# A nanobody against a molybdopterin-dependent oxidoreductase

The target was a Cytophagaceae molybdopterin-dependent oxidoreductase, or possibly one domain of it: MHLYKQTKWLLLIFACSLIASNALSQSVSEKQGISVSGEVTKAISLKAADISTLKHIHVKAKDKDGAIHTYSGVPLITILEQAGVSLGSQLKGDNLSNFILINAADGYEVLFSLAEVDPEFTDRTILLADKQDGKPLPTGIGPYRIVIPAEKKHARWIRRVVSIQVLSAKQ

The starting binder was a 116-residue nanobody: EVKLVESGGGLVQPGGSLRLSCAASGSISSFNAIGWYRQTPGKQRDLVADILRDGDTNYGDSVKGRFTISRDNTKNTVYLQMNSLKPEDTAVYYCYGYIDDDDEYWGQGTQVTVSS

Predicted structure:
């Protein structure tokens, strides 16, 4: 009777330790997220846990080193859909002058038109990658990087992504 | 085109110090990050430290508190002060910087050996 109760408590303590370890890991991941704002229905802040629940795909792409890698991540359109950006059938008329500005922690910025991320306009994939060859992106590159398999230059493969702003060129 | 040239590597006893220098052939003020990676045989290159364009610094977990990165934009030089060196710090140290993913620059590397 007492030994069974002690074993039951040991299992609960062990389970709590695992939960606490996951909570600490999840807390660190929550501080490394992506904000989406601007011309959106709802400005959002996607924590790492939120992004990990989104549908991930795998793409092969050649990096600048000439090696082909497999990247895992979320298509950029999926991120924008979380904020209610006017895409697909709604990407017409005045909305075609809308673009996104992606910001990195290091101050680098790149832009894409909304049409560049929309599968109704292009077969090209723009990926918000969080893994390379089955491993998290290295420190200095990650936690999030833009990967564009079909693009010849890598200048828009922005690393250390922290925010996305939806803007309009229309005055 | 910017070239990066490391200097200051060598043999040092555990607990000792070394200062690495990386001289750039051009302006480093436009680099989004510049700093140091290291590699031991059979392993991937790991970030040791870097300085972002805004002056923020980042360190690998194993070197925090022992290593200090700094830069002098007027001399286009980046420094790595390595204190309290351990045998585990033995590696080839590479200067590395980038403007973006297409414009990355690596030095040829300098050997640091920490041994009795």
């Amino acid at each position: 009777m007492h030994l069974y109760k002690q074993t039951k408590w040991l299992l609960l303590i062990f389970a709590c330790s695992l939960i606490a370890s996951n909570a600490l890991s999840q807390s660190v991941s929550e501080k490394q997220g992506i904000s989406v704002s601007g011309e959106v229905t709802k400005a959002i802040s996607l924590k790492a846990a939120d992004i990990s629940t989104l549908k991930h795909i795998h793409v092969k792409a050649k990096d600048k080193d000439g090696a082909i890698h497999t990247y895992s991540g979320v298509p950029l359109i999926t991120i924008l859909e979380q904020a209610g950006v006017s895409l697909g059938s709604q990407l017409k008329g005045d909305n075609l002058s809308n673009f996104i500005l992606i910001n990195a922690a290091d101050g680098y910025e790149v832009l894409f038109s909304l049409a560049e991320v929309d599968p109704e306009f292009t077969d090209r994939t723009i990926l918000l990658a969080d893994k390379q060859d089955g491993k998290p992106l290295p420190t200095g590159i990650g936690p999030y990087r833009i990967v564009i398999p079909a693009e010849k230059k890598h200048a828009r493969w922005i690393r250390r992504v922290v925010s996305i702003q939806v803007l309009s060129a229309k005055q | 085109e910017v070239k990066l040239v490391e200097s200051g590597g060598g043999l040092v006893q555990p607990g000792g110090s070394l200062r690495l220098s990386c001289a750039a052939s051009g302006s480093i003020s436009s680099f989004n990050a510049i700093g140091w990676y290291r590699q031991t045989p059979g392993k991937q290159r790991d970030l040791v430290a870097d300085i972002l364009r805004d002056g923020d610094t980042n360190y690998g977990d194993s070197v925090k508190g022992r290593f200090t990165i700094s830069r002098d934009n007027t001399k286009n030089t980046v420094y790595l002060q390595m204190n309290s060196l351990k045998p585990e710090d033995t590696a080839v140290y590479y200067c590395y910087g980038y403007i973006d993913d297409d414009d990355e620059y690596w030095g040829q590397g300098t050997q640091v050996t920490v041994s009795s």

The site combined a loop bearing the target's Asp106, the neighbouring strand residue Tyr108, and a basic stretch from Lys153 to Arg160. The nanobody met it mainly through its three variable loops, CDR1 to CDR3. Numbering is sequential along each chain and follows no antibody scheme.

All structures and binding effects described here were computed, and none was measured. Each mutant was made from, and compared with, the best design so far, called the incumbent.

## The surface around target Asp106 and Thr139

The first mutant had serine in place of Tyr98, a CDR3 residue that hydrogen-bonded to the target's Asp106 and lay against its Arg159. Predicted affinity decreased, and the starting design remained the incumbent. No reliable pose emerged. Serine keeps a hydroxyl but probably lacks the reach and surface to replace the ring.

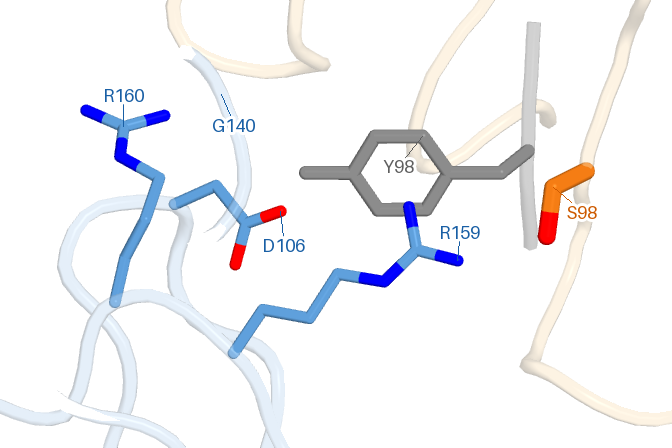
Serine in place of Tyr98 near target Asp106 and Arg159, with the old side chain gray, the new one orange and target residues blue. The close-ups each come from a single predicted structure, whose polar contacts are dashed; the discussion ignores those that don't recur across predictions.

The second mutant placed phenylalanine at two CDR2 positions: Leu52, which touched target Asp106, and Asn58, which only grazed target Arg160. The modelled interaction got much stronger, and this became the incumbent. Phe52 covered the target's Ala105, Asp106 and Arg160, while Phe58 rested on its Thr139. The broad rings plausibly buried more surface, although their separate contributions were unresolved.

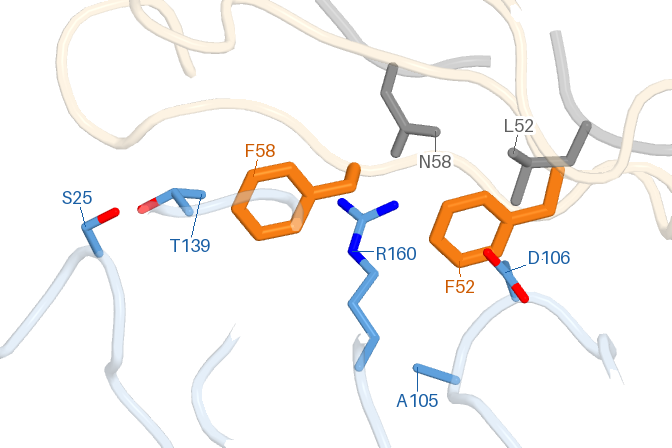
Phenylalanine in place of Leu52 and Asn58, with target Ala105, Asp106, Thr139 and Arg160.

Leucine was next tried in place of Phe58, the ring on target Thr139. This was predicted to diminish binding sharply, and the mutant could not be placed with confidence. Since leucine is also hydrophobic, the size or flatness of the ring probably mattered.

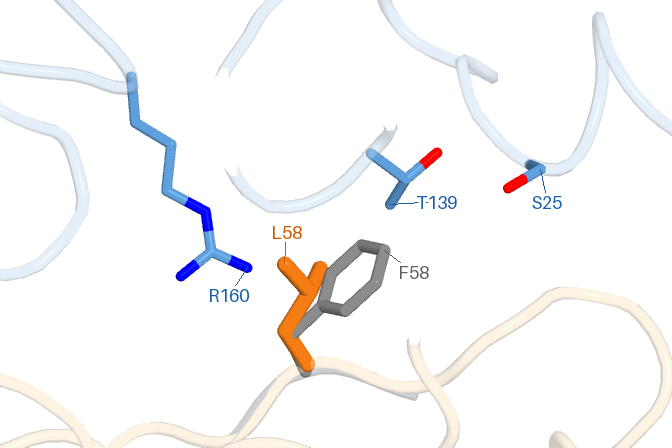
Leucine in place of Phe58, overlaid on the earlier pose near target Thr139 and Arg160.

Another mutant combined aspartate in place of Phe58 with glutamate in place of Ala33, a CDR1 residue that brushed target Asp106 and Arg160. Predicted affinity fell steeply, and the pose was uncertain. Removing the ring may have been enough, though Glu33 could also have been repelled by Asp106.

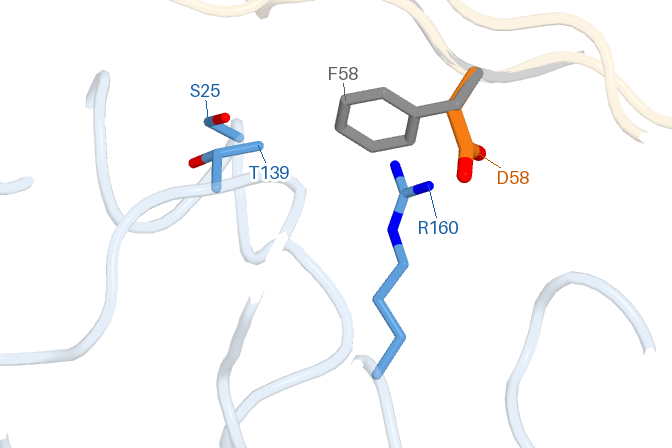
Aspartate in place of Phe58, overlaid on the earlier pose near target Thr139 and Arg160.

## The contacts with target Tyr108

The fifth mutant carried histidine in place of Asn32 and asparagine in place of Asp100. Both original residues touched target Tyr108, and Asp100 also met target Ala155. The pair was expected to enhance affinity, and both mutations passed into a new incumbent.

His32 spread across the target's Asp106, Gly107 and Tyr108, while Asn100 kept the same partners as before. Nearby, binder Asp101 lost contact with target Trp157, and binder Asp102 lost a hydrogen bond to target His154. Wider packing by histidine, removal of a charge that had no salt-bridge partner, or both could explain the gain.

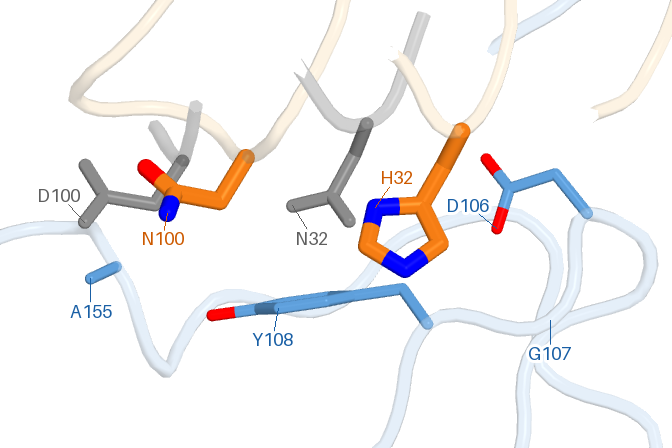
Histidine in place of Asn32 and asparagine in place of Asp100, with target Asp106, Gly107, Tyr108 and Ala155.

## CDR3 and CDR2 beside the target's arginines

In the incumbent, Glu104 of CDR3 formed salt bridges with target Lys64 and Arg159. With phenylalanine in its place, the modelled interaction got far weaker. No dependable pose was found, presumably because a neutral ring could not pair with those two positive charges.

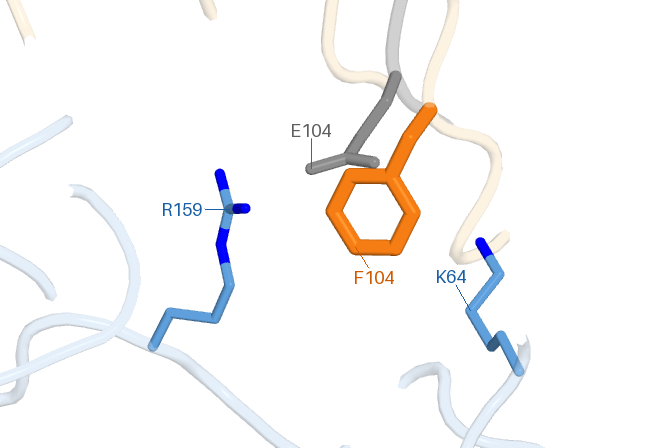
Phenylalanine in place of Glu104, with target Lys64 and Arg159.

The next mutant had proline in place of Tyr96, which hydrogen-bonded to target Arg159, and phenylalanine in place of Tyr98, which lay against the same arginine. A large decrease in predicted affinity followed, with no trustworthy pose. Proline removed the hydrogen-bonding group and may have distorted the strand leading into CDR3, so the cost of losing Tyr98's hydroxyl could not be judged.

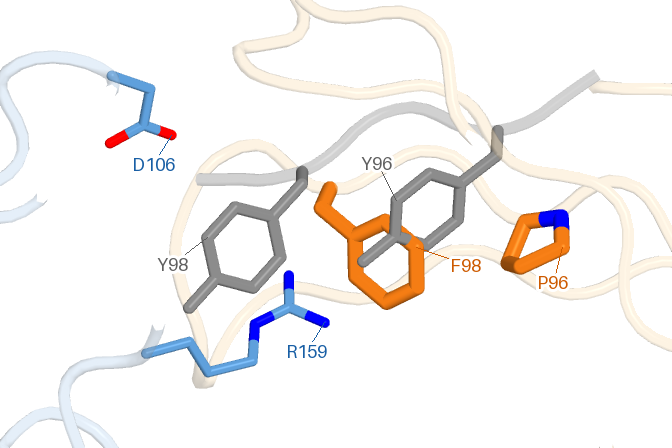
Proline in place of Tyr96 and phenylalanine in place of Tyr98, with target Asp106 and Arg159.

Tyrosine in place of Phe52 was then paired with aspartate in place of Asn100. In this incumbent, Phe52 touched target Val28 as well as Ala105, Asp106 and Arg160, and Asn100 lay on target Tyr108 and Ala155. The combination was predicted to diminish binding.

Tyr52 gained a hydrogen bond to Arg160 but left Val28, while Asp100 kept both partners. Binder Asp56 also lost Val28, and binder Thr57 lost its backbone hydrogen bonds to target Gln26 and Val28. These losses may have outweighed the new bond, but neither mutation could be singled out.

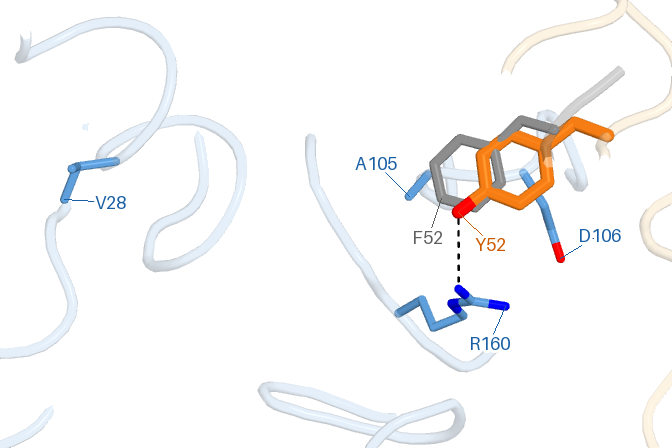
Tyrosine in place of Phe52, with target Val28, Ala105, Asp106 and Arg160.

Aspartate in place of Glu104 shortened the side chain bridging target Lys64 and Arg159 by one carbon while retaining its charge. Predicted affinity dropped markedly. In an altered pose, Asp104 paired with target Lys55 instead, and binder Tyr96 lost its hydrogen bond to Arg159. The original bridges apparently needed glutamate's reach as well as its charge.

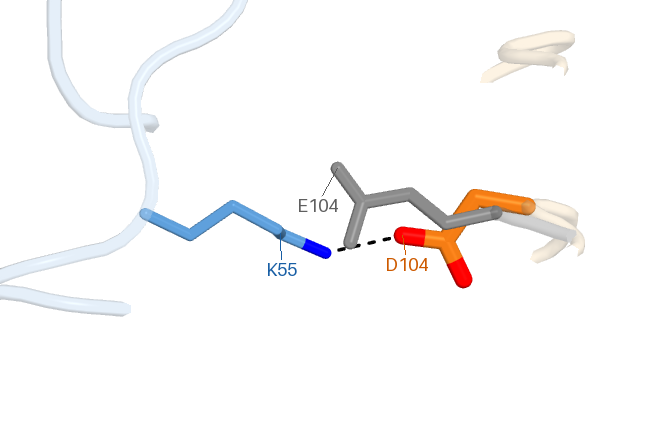
Aspartate in place of Glu104 near target Lys55, with the earlier binder overlaid on the new pose.

## The CDR3 tip and its neighbours

The tenth mutant had serine in place of Asp101 and leucine in place of Asp102. Asp101 formed salt bridges with target Arg145 and Arg159, despite lying near the like-charged target Asp63. Asp102 hydrogen-bonded to the backbone of target His154 and Ala155. The change was expected to reduce affinity greatly, and the pose became unreliable. Losing this polar network was the likely cause, though each aspartate's share was unknown.

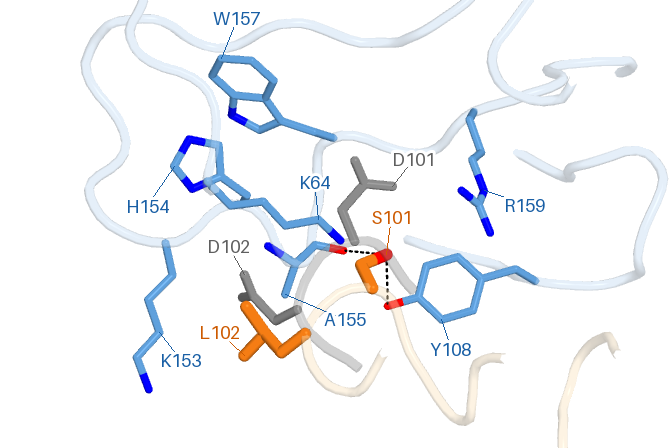
Serine in place of Asp101 and leucine in place of Asp102, with target residues including His154, Ala155 and Arg159.

Asparagine in place of His32, which spanned target Asp106 to Tyr108, was tested with threonine in place of Ile99, which skimmed Tyr108. The modelled interaction got much weaker. Asn32 touched only Tyr108, and Thr99 made no lasting contact. CDR3 gained hydrogen bonds, including one from Tyr98 to target Asp106, but Asp101 lost its salt bridge to target Arg145. Narrower packing and a rearranged loop may both have contributed.

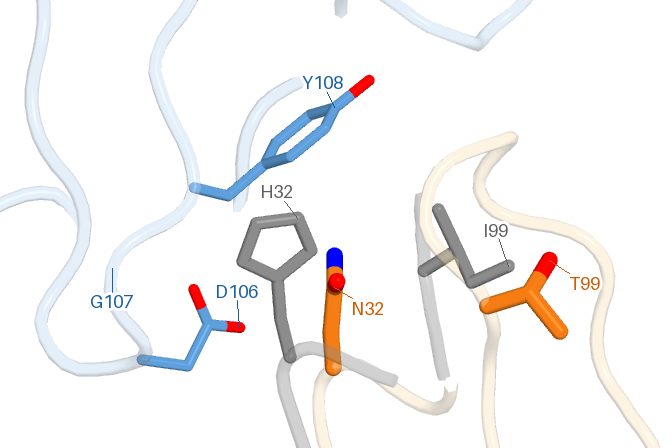
Asparagine in place of His32 and threonine in place of Ile99, with target Asp106, Gly107 and Tyr108.

Leucine then took the place of Glu104, the partner of target Lys64 and Arg159. Predicted affinity decreased severely, and no convincing pose was obtained. Together with the phenylalanine and aspartate mutants, this suggested a need for both negative charge and length.

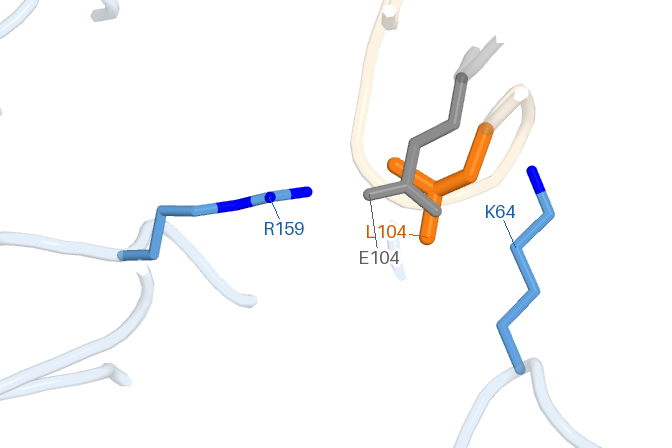
Leucine in place of Glu104, with target Lys64 and Arg159.

## CDR2 along target Ser25 to Glu30

The next mutant had tyrosine in place of Phe58, which in this incumbent touched target Val28, Ser29, Glu30 and Thr139. It also had aspartate in place of Asn100, beside target Tyr108 and Ala155. The modelled interaction got weaker.

Tyr58 retained only Thr139, and Asp100 kept its partners. Binder Asp56 and Thr57 lost the same contacts as in the Tyr52 mutant. Both mutants contained Asp100, so that shared mutation may have been responsible, and the added hydroxyls could not be blamed with certainty.

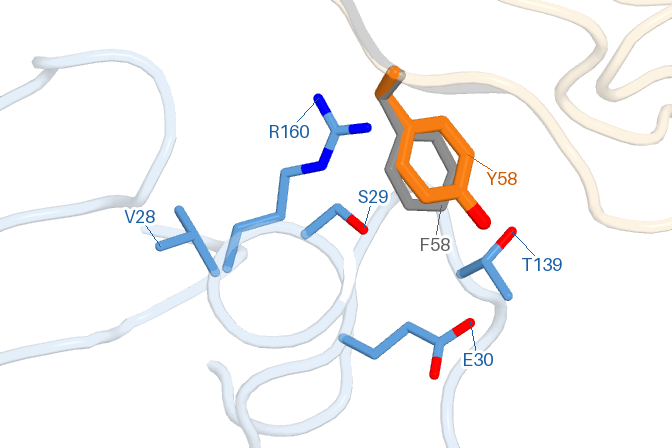
Tyrosine in place of Phe58, with target Val28, Ser29, Glu30 and Thr139.

Leucine in place of Phe52, the ring contacting target Val28, Ala105, Asp106 and Arg160, was combined with phenylalanine in place of Gly55, whose backbone hydrogen-bonded to target Ser25. This was expected to reduce affinity substantially. The pose was poorly defined. Leucine probably covered less surface, and a bulky residue at 55 may have strained the CDR2 turn.

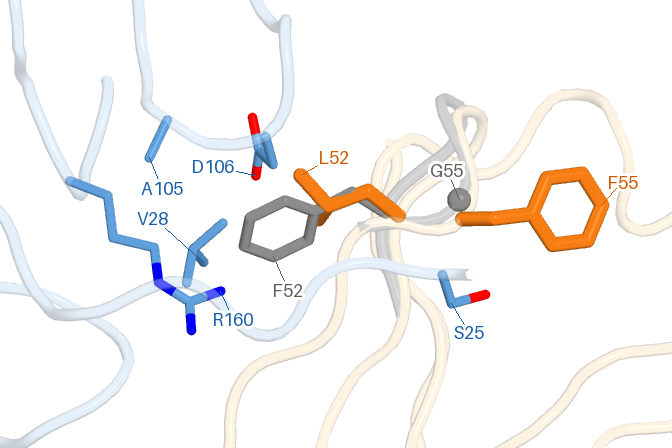
Leucine in place of Phe52 and phenylalanine in place of Gly55, overlaid on the earlier pose near target Ser25, Val28, Asp106 and Arg160.

Asparagine was also tried in place of Asp54, a CDR2 residue with no persistent target contact. The mutation was predicted to boost binding and was kept. Asn54 made no persistent contact either, so the contacts did not explain the gain.

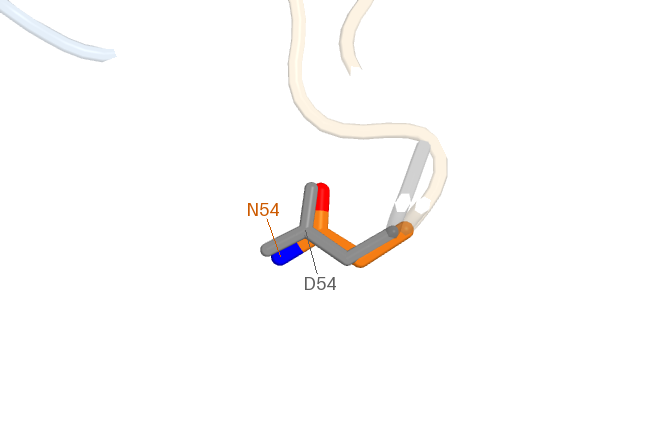
Asparagine in place of Asp54, with no target residue near enough to be drawn.

## What the target favors

The Asn54 mutant was the best design overall, with a confidently modelled interface and much higher predicted affinity than the start. It carried His32, Phe52, Asn54, Phe58 and Asn100: EVKLVESGGGLVQPGGSLRLSCAASGSISSFHAIGWYRQTPGKQRDLVADIFRNGDTFYGDSVKGRFTISRDNTKNTVYLQMNSLKPEDTAVYYCYGYINDDDEYWGQGTQVTVSS

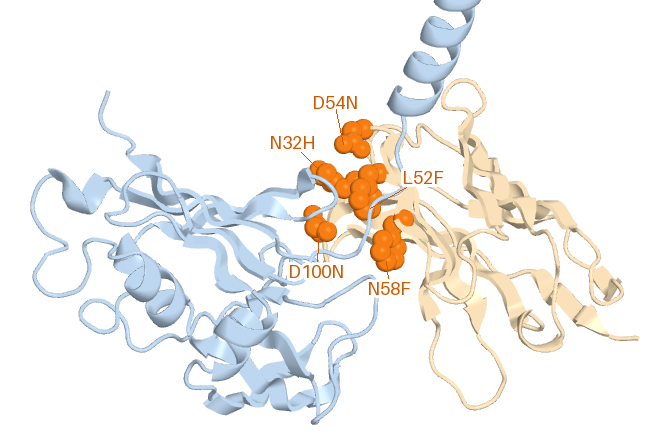
The final complex, with the target pale blue, the binder pale orange and side chains that differ from the start as orange spheres.

The predictions favored an acidic CDR3 against the target's basic residues: Asp101 facing Arg145 and Arg159, Asp102 on the His154–Ala155 backbone, and a full-length Glu104 reaching Lys64 and Arg159. Binder Tyr96 and Tyr98 supported the contact with Arg159, and the untested binder Asp50 paired with Arg160.

Elsewhere they favored rings: binder Phe52 over target Ala105, Asp106 and Arg160, Phe58 between target Thr139 and the Val28–Glu30 segment, and His32 across target Asp106 to Tyr108. Neutral asparagine was preferred to aspartate at binder position 54 and probably at 100, although the latter never changed alone.

The predictions argued against shortening or neutralizing binder Glu104, replacing the rings at 58 or 98 with smaller side chains, and removing both acids at the CDR3 tip. Proline at 96 and bulk at 55 were suspect, though tested only alongside other mutations.